A helix, a loop and a stretch of strand meet at this site on a DUF3303 domain-containing protein from Candidatus Lokiarchaeota. Greasy side chains, charged groups and backbone atoms sit close together, so a binder has to cover the hydrophobic parts without leaving the polar ones short of partners.

The target sequence: MVKIMMVAKFPPHKLNELIKNYMSTDKPAYPDFLKKVEHWAAQVIDDKHKTYAVYECPDDKVLESMAALSKRFIYYASVEGYTFKMELLTEADAAIKYMLEK

The starting antibody Fv: VH: EVQLVQSGAEVKKPGESLKISCQAFGYTSFYYRMEWIRQMPGQGLEWIGLIQPVTSYINYNENFKGQATLSADKSSSTAYLQWSSLKASDTAMYFCARYEVGDGSDEIFVYWGQGTMVTVSS VL: DVVMTQTPLSLPVTPGEPASISCTSGQSVLSSNGVSFLHWYLQKPGQSPKLLIYKTSNRSSGVPDRFSGSGSGTDFTLKISRVEAEDVGVYFCSQETFDSSTFGQGTKLEIK

Structure prediction before any mutation:
Amino acid sequence: MVKIMMVAKFPPHKLNELIKNYMSTDKPAYPDFLKKVEHWAAQVIDDKHKTYAVYECPDDKVLESMAALSKRFIYYASVEGYTFKMELLTEADAAIKYMLEK
Amino acid sequence: EVQLVQSGAEVKKPGESLKISCQAFGYTSFYYRMEWIRQMPGQGLEWIGLIQPVTSYINYNENFKGQATLSADKSSSTAYLQWSSLKASDTAMYFCARYEVGDGSDEIFVYWGQGTMVTVSS
Amino acid sequence: DVVMTQTPLSLPVTPGEPASISCTSGQSVLSSNGVSFLHWYLQKPGQSPKLLIYKTSNRSSGVPDRFSGSGSGTDFTLKISRVEAEDVGVYFCSQETFDSSTFGQGTKLEIK
């Protein structure tokens, strides 16, 4: 399983508009193999709300998952001042082990 | 896990107004709307309208515009349906429903109140 | 706006036999994201409606797997593989949009 982190920021006064998009039947759907496993918020960093969402998908679905997440978060980014970034995550011990190999 | 509790049954005369409440209990989401539906005796479900309390968005069934008024008090997690100038044909069970949208799996949760029976008779 | 037509309106069934309920919309039930927001509710005698199936084919939590939903476009079906006595009640299909809900007339399922 692979983890993908979505980090989003938006102006505090845009919260109601963003909630409308979350409630919309027009938002792009998640594919069945993509699941949000963590969702966290940090209130007011640099005059913006910030959220972290961690998704999990099968190893052979990473590109498809990244495309689906991009489509969904671009829909949210129709809210002025909403920005996001995507980070592919590797389990730390596995990453360190790989870096130490010849 | 969410429970909706509606105000008690009411007996009204034609021309009187109605205000019924629907209060949510339990852990609730910010991503929700409250819908109102009525069911005349022995008949199906009629959608009255919805309110999204966080965004203050409201939409009504065209057939009930001018009669139904929806409002909400976020601090008490309570939604209200007001109905002006009742007629005998407004005798029905009135339900509230809370529609919650999950973001994680796109799952939908719908919770219904127990209903409020409103009888309008002369 | 959109008319939802259910057939049959009355459905007497022998326990253990299958049942099928049709819901037809005058217009496509497809949202712009390719998902049909077509739901099924069961209202048991003396109770409020409860969600059985959401978005055409997804069973709500606690709903037995003998209930299944299918369909696309304008035509949708709820199936019960083997009817049990506890399944008695009125079944409603419903279309959701971002700002409205529309209900079918209901199908009363009864035990023969």
């Amino acid at each position: 399983m692979v983890k993908i982190m979505m980090v989003a920021k938006f102006p505090p006064h845009k919260l109601n508009e963003l909630i409308k998009n979350y409630m919309s039947t027009d938002k792009p759907a998640y594919p069945d193999f993509l699941k949000k496993v963590e969702h966290w918020a940090a209130q007011v960093i640099d005059d913006k709300h910030k959220t972290y969402a961690v998704y999990e998908c099968p190893d052979d679905k990473v590109l498809e998952s990244m495309a689906a997440l991009s489509k969904r978060f671009i829909y949210y980014a129709s809210v002025e001042g909403y920005t996001f970034k995507m980070e592919l995550l590797t389990e730390a011990d596995a990453a360190i082990k790989y870096m130490l190999e010849k | 896990e969410v429970q909706l509790v509606q105000s008690g049954a009411e007996v009204k005369k034609p021309g009187e107004s109605l205000k019924i409440s629907c209060q949510a209990f339990g852990y609730t989401s910010f991503y929700y709307r409250m819908e109102w539906i009525r069911q005349m005796p022995g008949q199906g479900l009629e959608w009255i309208g919805l309110i999204q309390p966080v965004t203050s968005y409201i939409n009504y069934n065209e057939n009930f515009k001018g009669q139904a008024t929806l409002s909400a008090d976020k601090s008490s997690s309570t939604a209200y349906l007001q109905w002006s100038s009742l007629k005998a044909s407004d005798t029905a069970m009135y339900f509230c429903a809370r529609y919650e949208v999950g973001d994680g799996s796109d799952e939908i949760f719908v919770y219904w109140g127990q209903g409020t029976m409103v009888t309008v008779s002369s | 706006d959109v008319v939802m037509t259910q057939t049959p309106l009355s459905l007497p069934v022998t326990p253990g036999e299958p049942a099928s309920i049709s819901c037809t919309s005058g217009q496509s039930v497809l949202s712009s994201n390719g998902v049909s927001f077509l739901h099924w509710y069961l209202q048991k005698p003396g109770q409020s409606p409860k969600l059985l199936i959401y978005k055409t084919s997804n069973r709500s939590s606690g709903v037995p797997d003998r209930f299944s939903g299918s369909g696309s476009g304008t035509d949708f079906t709820l199936k019960i593989s083997r009817v049990e006595a506890e399944d008695v009640g009125v079944y409603f299909c419903s279309q959701e949009t971002f700002d409205s809900s529309t209900f079918g007339q209901g199908t009363k399922l009864e035990i023969k």

Binder residues carry H: for the heavy chain or L: for the light chain, and residues without a prefix are the target's. Numbering runs sequentially along each chain rather than following an antibody scheme. All structures and outcomes here are computed predictions, untested by experiment.

At the start, heavy-chain residues rest on the helix around Ile19, Tyr22 and Met23, while H:Asp103 and H:Asp106 form salt bridges with Lys36 and Arg72. The light chain meets the loop from Thr25 to Lys27. Each step makes one swap in the template, meaning the best design so far.

## Step 1: L:E96Y

Q: Where does the L:E96Y variant land relative to the template?

A: Above it, in the prediction. L:Glu96, in CDR-L3, only packs against Thr25. Tyrosine keeps that contact and adds a hydrogen bond to the Met23 backbone, probably helped by an uncharged ring that carries a hydroxyl at its tip. Nearby, L:Phe98 gains packing on Met23, while L:Asn33 loses its packing on Asp26 and Lys27. The swap joins the template.

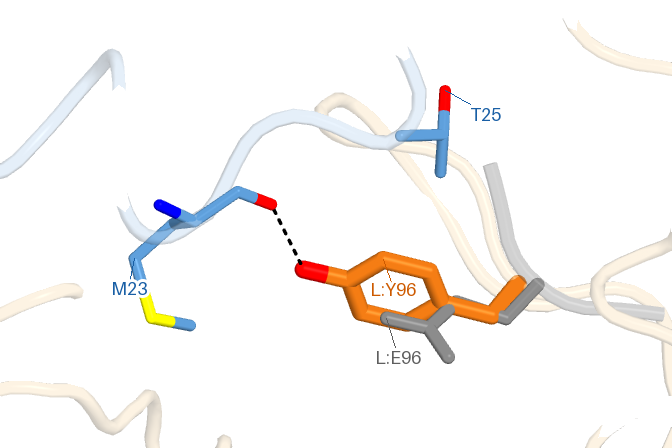
L:E96Y beside Met23 and Thr25, with the old side chain in gray, the new one in orange and target residues in blue. Throughout, dashed lines are the polar contacts of just the one model drawn; some don't hold up in repeat predictions, and the text doesn't count them.

## Step 2: H:G104F

Q: Can I order H:G104F without worrying about losing binding?

A: Yes, binding is predicted to improve. H:Gly104, in CDR-H3, makes a backbone-to-backbone hydrogen bond with Lys36 but has no side chain to cover the strand. Phenylalanine gives up that bond and lies along Lys36, Val37, Glu38 and His39, and H:Asp103 now packs on His39 too. Even charged residues offer carbon surface to a ring, which likely explains the gain. This swap is also kept.

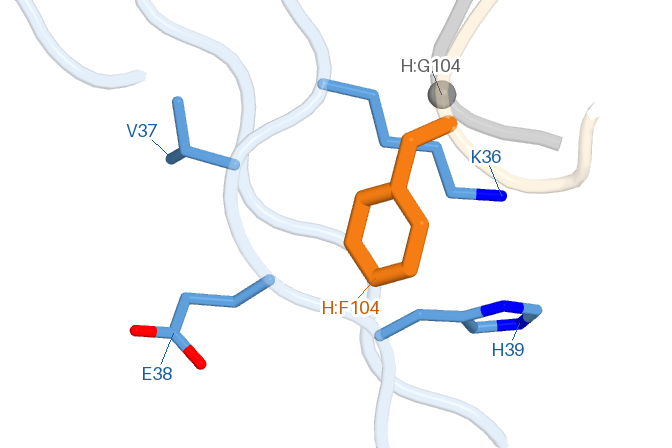
H:G104F with Lys36, Val37, Glu38 and His39.

## Step 3: L:F37Y

Q: Would you expect L:F37Y to loosen the binder's hold on the target?

A: No, the modelled hold is about the same. This CDR-L1 ring packs on Thr25 either way, and the added hydroxyl finds no target partner. H:Val101 loses contact with Tyr22 and L:Ser31 loses its hydrogen bond to the Thr25 backbone, at no evident cost. The template keeps phenylalanine.

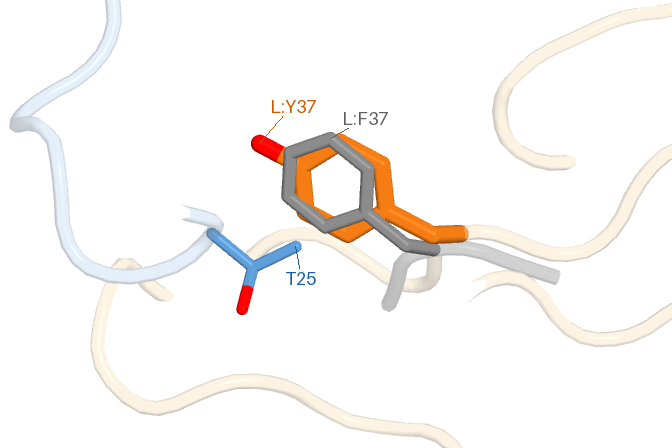
L:F37Y next to Thr25.

## Step 4: H:T55I

Q: Does H:T55I make the binder less effective?

A: No, it is predicted to be about equally effective. H:Thr55, in CDR-H2, sits against Asn16, Ile19 and Lys20 on the helix. Isoleucine keeps Asn16 and Ile19 but lets go of Lys20. On this partly polar patch, a greasier side chain seems to offer little, and threonine stays.

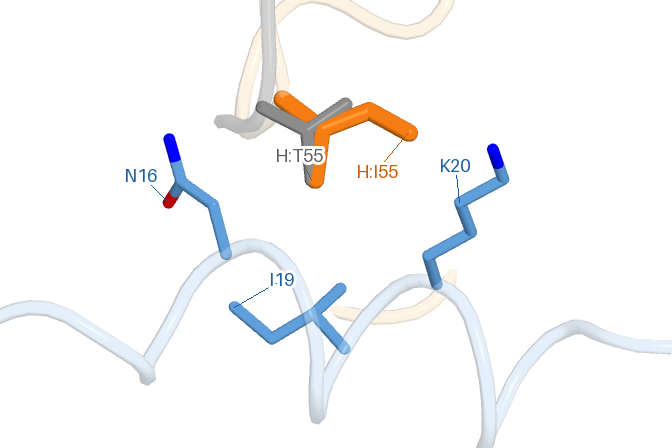
H:T55I with Asn16, Ile19 and Lys20.

## Step 5: L:Y96R

Q: What's the binding verdict on L:Y96R?

A: Unfavorable, with weaker binding predicted. Arginine loses the tyrosine's hydrogen bond to the Met23 backbone and only grazes Thr25. New contacts from L:Ser32 to Asp26 and L:Phe98 to Ser24 do not make up for it. Both glutamate and arginine trail tyrosine here, suggesting that the spot suits a neutral ring better than a flexible chain of either charge. L:Tyr96 remains.

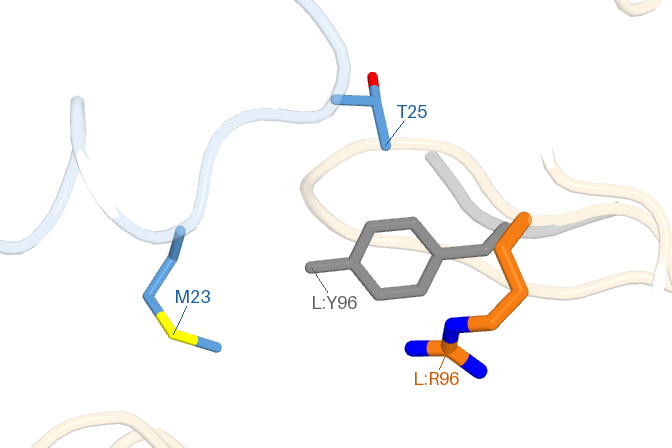
L:Y96R beside Met23 and Thr25.

## Step 6: H:F104V

Q: Is the H:F104V variant a stronger binder than the template?

A: No, it is computed to be weaker. Where phenylalanine spans Lys36 to His39, valine merely brushes Lys35 and Lys36. The preceding residues, H:Val101 through H:Asp103, also lose their contacts with Tyr22. Valine is hydrophobic but apparently too short to cover the strand, so the ring stays.

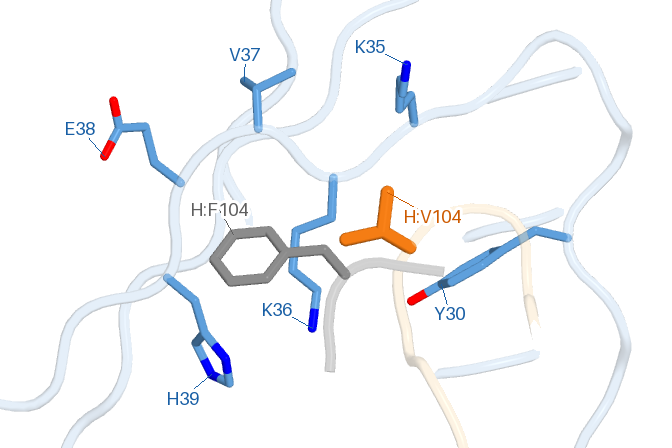
H:F104V with Tyr30 and the stretch from Lys35 to His39.

## Step 7: H:T55L

Q: How does H:T55L compare with the template?

A: It comes out on par in the model. Leucine touches Asn16, Ile19 and Lys20, just as threonine does. H:Tyr31 gains packing on Met23, while H:Val101 through H:Asp103 lose their contacts with Tyr22. As with isoleucine, extra hydrocarbon brings no net benefit, and the template is unchanged.

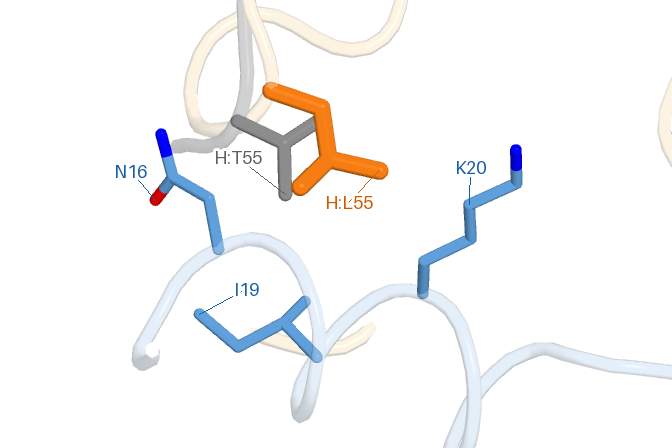
H:T55L against Asn16, Ile19 and Lys20.

## Step 8: H:G102F

Q: Is H:G102F safe to order if I want to preserve binding?

A: No, binding is expected to drop. H:Gly102 hydrogen-bonds to Tyr22 through its backbone, whereas phenylalanine makes no lasting contact with the target. H:Asp103 also comes away from His39, and L:Ser31 loses its bond to Thr25. Glycine may allow a CDR-H3 shape that a bulky residue disfavors, and it stays in place.

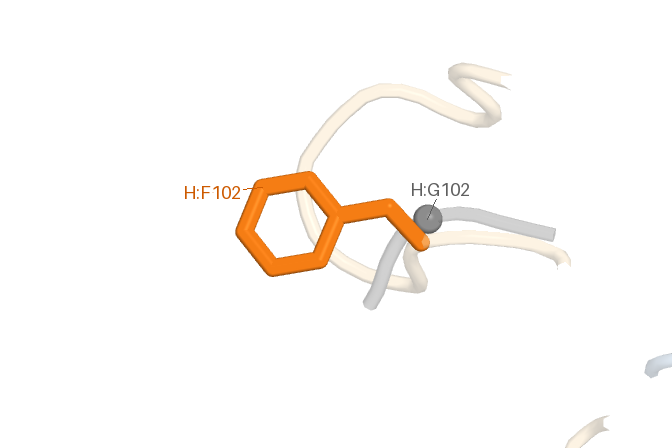
H:G102F, with no target residue close enough to be drawn.

## Step 9: H:V101I

Q: Should we expect H:V101I to loosen the hold on the target?

A: No, the prediction is a tighter hold. Both residues pack on Tyr22 and Met23, and the only other change is that L:Asn33 loses a hydrogen bond to the Thr25 backbone, so the contacts alone do not explain the gain. Isoleucine keeps valine's branched shape and adds a carbon, which may fill this hydrophobic patch more snugly. It enters the template.

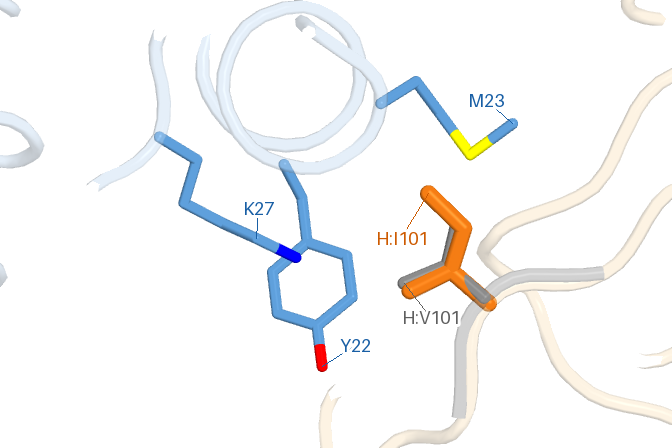
H:V101I with Tyr22, Met23 and Lys27.

## Step 10: L:S31Y

Q: Does L:S31Y leave the binder less effective?

A: Yes, less effective, according to the model. L:Ser31, in CDR-L1, packs on Thr25 and hydrogen-bonds to its backbone. Tyrosine keeps the packing, but its hydroxyl sits much farther out and the bond is lost. That bond also disappears in steps 3 and 4 without a penalty, so the ring's bulk may be part of the problem. Serine is retained.

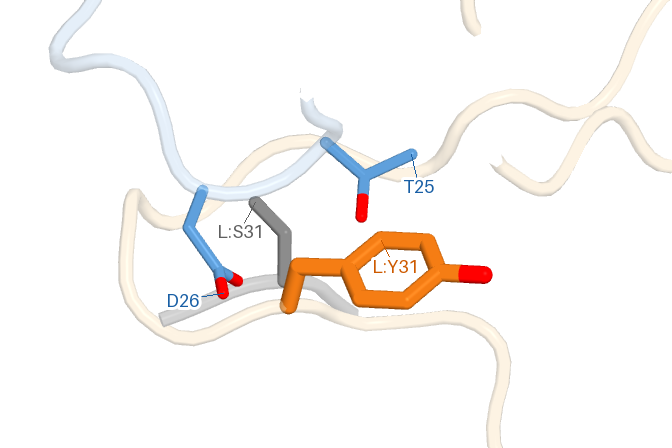
L:S31Y beside Thr25 and Asp26.

## Step 11: L:N33Y

Q: What's the verdict on L:N33Y?

A: Unfavorable: predicted binding weakens. L:Asn33 hydrogen-bonds to the Lys27 backbone and packs on Pro28. Tyrosine packs on both but forms no such bond. Hydrogen bonds from L:Ser31 to Thr25, L:Ser32 to Asp26 and H:Asp103 to Tyr22 go as well. The target's loop seems better served by a compact polar partner, and asparagine stays.

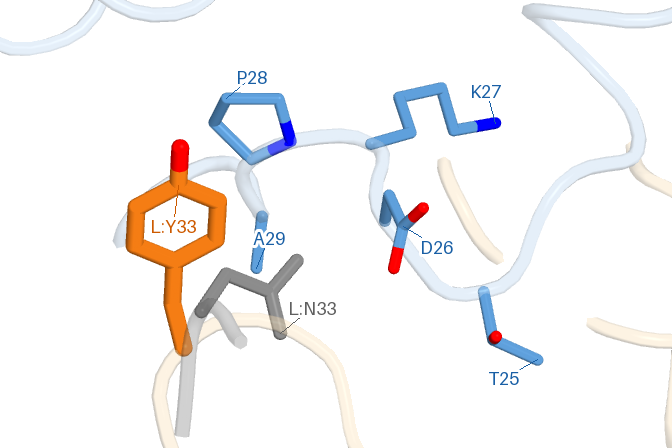
L:N33Y along the loop from Thr25 to Ala29.

## Step 12: H:I101P

Q: Does H:I101P make a stronger binder than the template?

A: No, a far weaker one is predicted. Proline still touches Met23 but loses Tyr22. The backbone hydrogen bonds from H:Gly102 and H:Asp103 to Tyr22 vanish, as does the salt bridge from H:Asp106 to Lys27, despite some new CDR-L1 contacts with Thr25 and Asp26. Proline restricts the backbone and lacks an amide hydrogen, so it plausibly distorts CDR-H3. The template keeps isoleucine.

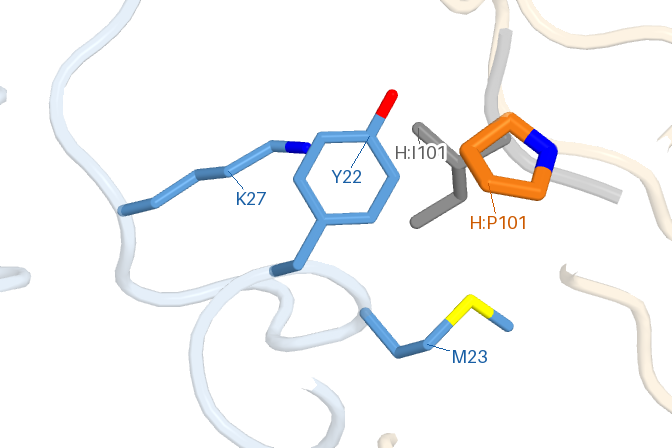
H:I101P with Tyr22, Met23 and Lys27.

## Step 13: H:F104D

Q: Where does H:F104D land relative to the template?

A: Below it, as computed. Aspartate packs only on Lys36 and forms no salt bridge with it. Coverage of Val37, Glu38 and His39 is lost, and H:Asp103 no longer packs on His39. As with valine, short reach is a likely cause, and a negative charge near Glu38 may add to it. Phenylalanine stays.

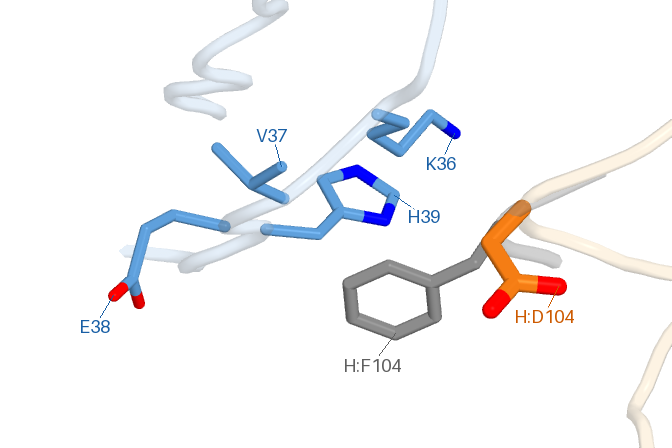
H:F104D with Lys36, Val37, Glu38 and His39.

## Step 14: H:F104Y

Q: Could I order H:F104Y without fear of losing binding?

A: Yes, predicted binding holds steady. Tyrosine covers the same stretch from Lys36 to His39 and adds a hydrogen bond to the His39 backbone. The bond brings no clear gain, perhaps because it only repays the hydroxyl for leaving water. The ring appears to be what matters, and the template keeps phenylalanine.

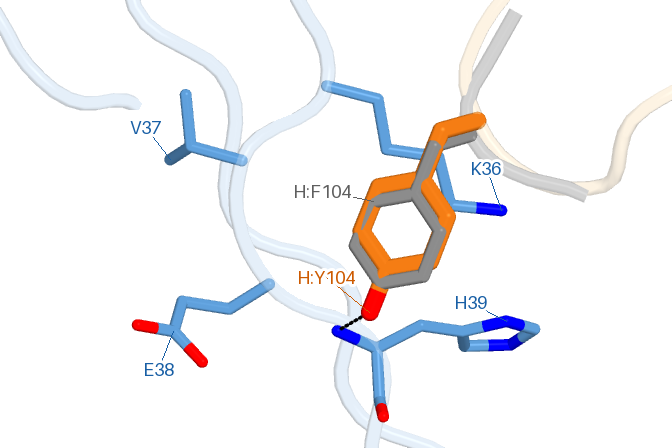
H:F104Y along Lys36, Val37, Glu38 and His39.

## Step 15: H:F30W

Q: Would H:F30W loosen the binder's hold?

A: No, the expected hold is essentially unchanged. H:Phe30, in CDR-H1, has only a glancing contact with Ile19, and tryptophan gets no more. The position seems too peripheral for a larger ring to matter, and the swap is not kept.

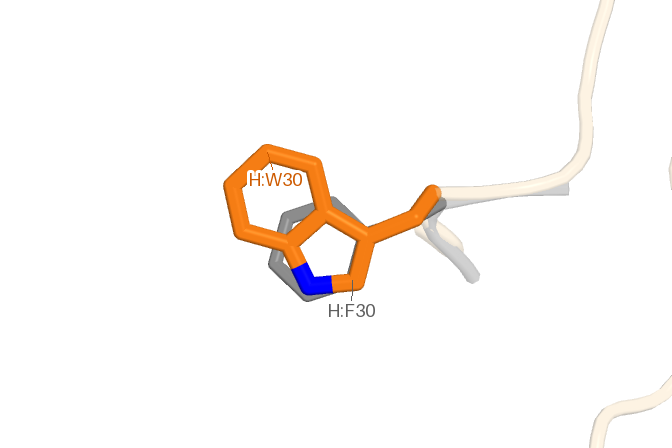
H:F30W, with no target residue near enough to appear.

## Step 16: L:F37Y with H:Ile101 in place

Q: Does L:F37Y make the current template less effective?

A: No, it is modelled as about equally effective. The ring again packs on Thr25 without a new hydrogen bond of its own. L:Asn33 takes over the Thr25 contacts that L:Ser31 loses, and H:Val54 gains a backbone hydrogen bond to Asn16. These shifts appear to balance, so phenylalanine stays.

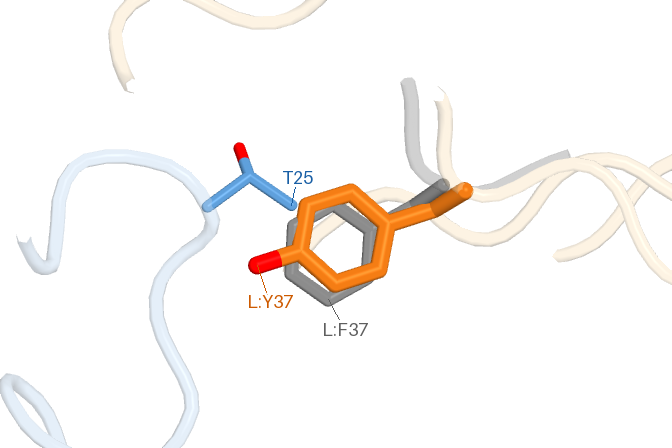
L:F37Y beside Thr25.

## What this target wants

The best design is L:E96Y+H:G104F+H:V101I. It is predicted to bind far better than the starting Fv, with a confidently modelled interface.

Its sequence: VH: EVQLVQSGAEVKKPGESLKISCQAFGYTSFYYRMEWIRQMPGQGLEWIGLIQPVTSYINYNENFKGQATLSADKSSSTAYLQWSSLKASDTAMYFCARYEIGDFSDEIFVYWGQGTMVTVSS VL: DVVMTQTPLSLPVTPGEPASISCTSGQSVLSSNGVSFLHWYLQKPGQSPKLLIYKTSNRSSGVPDRFSGSGSGTDFTLKISRVEAEDVGVYFCSQYTFDSSTFGQGTKLEIK

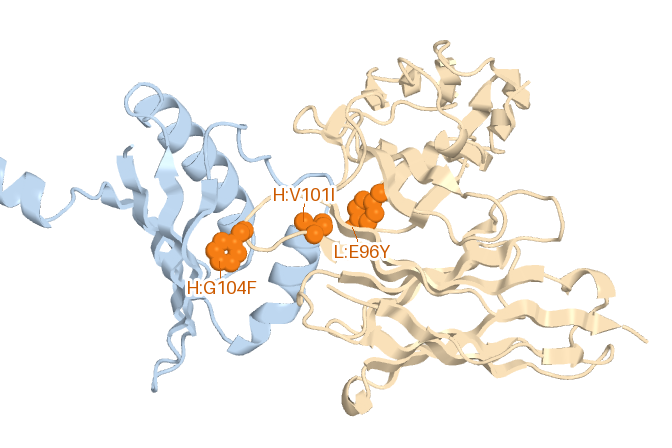
The final complex, with the target in pale blue, the binder in pale orange and the side chains that differ from the start as orange spheres.

The predictions favor an aromatic ring at H:104, either phenylalanine or tyrosine, lying along Lys36 to His39. They favor isoleucine at H:101 against Tyr22 and Met23, and tyrosine at L:96 to pack on Thr25 and reach the Met23 backbone.

Around these anchors, they favor keeping H:Gly102 beside Tyr22, and the small polar L:Ser31 and L:Asn33 against the target's loop. H:Asp103 pairs with Lys36 and H:Asp106 with Lys27 and Arg72 in the final model, though neither is swapped to test its worth. H:30, H:55 and L:37 tolerate the swaps tried but gain nothing from them.

The choices to avoid, by these predictions, are short side chains at H:104, charged ones at L:96, bulky rings at H:102, L:31 or L:33, and above all proline at H:101.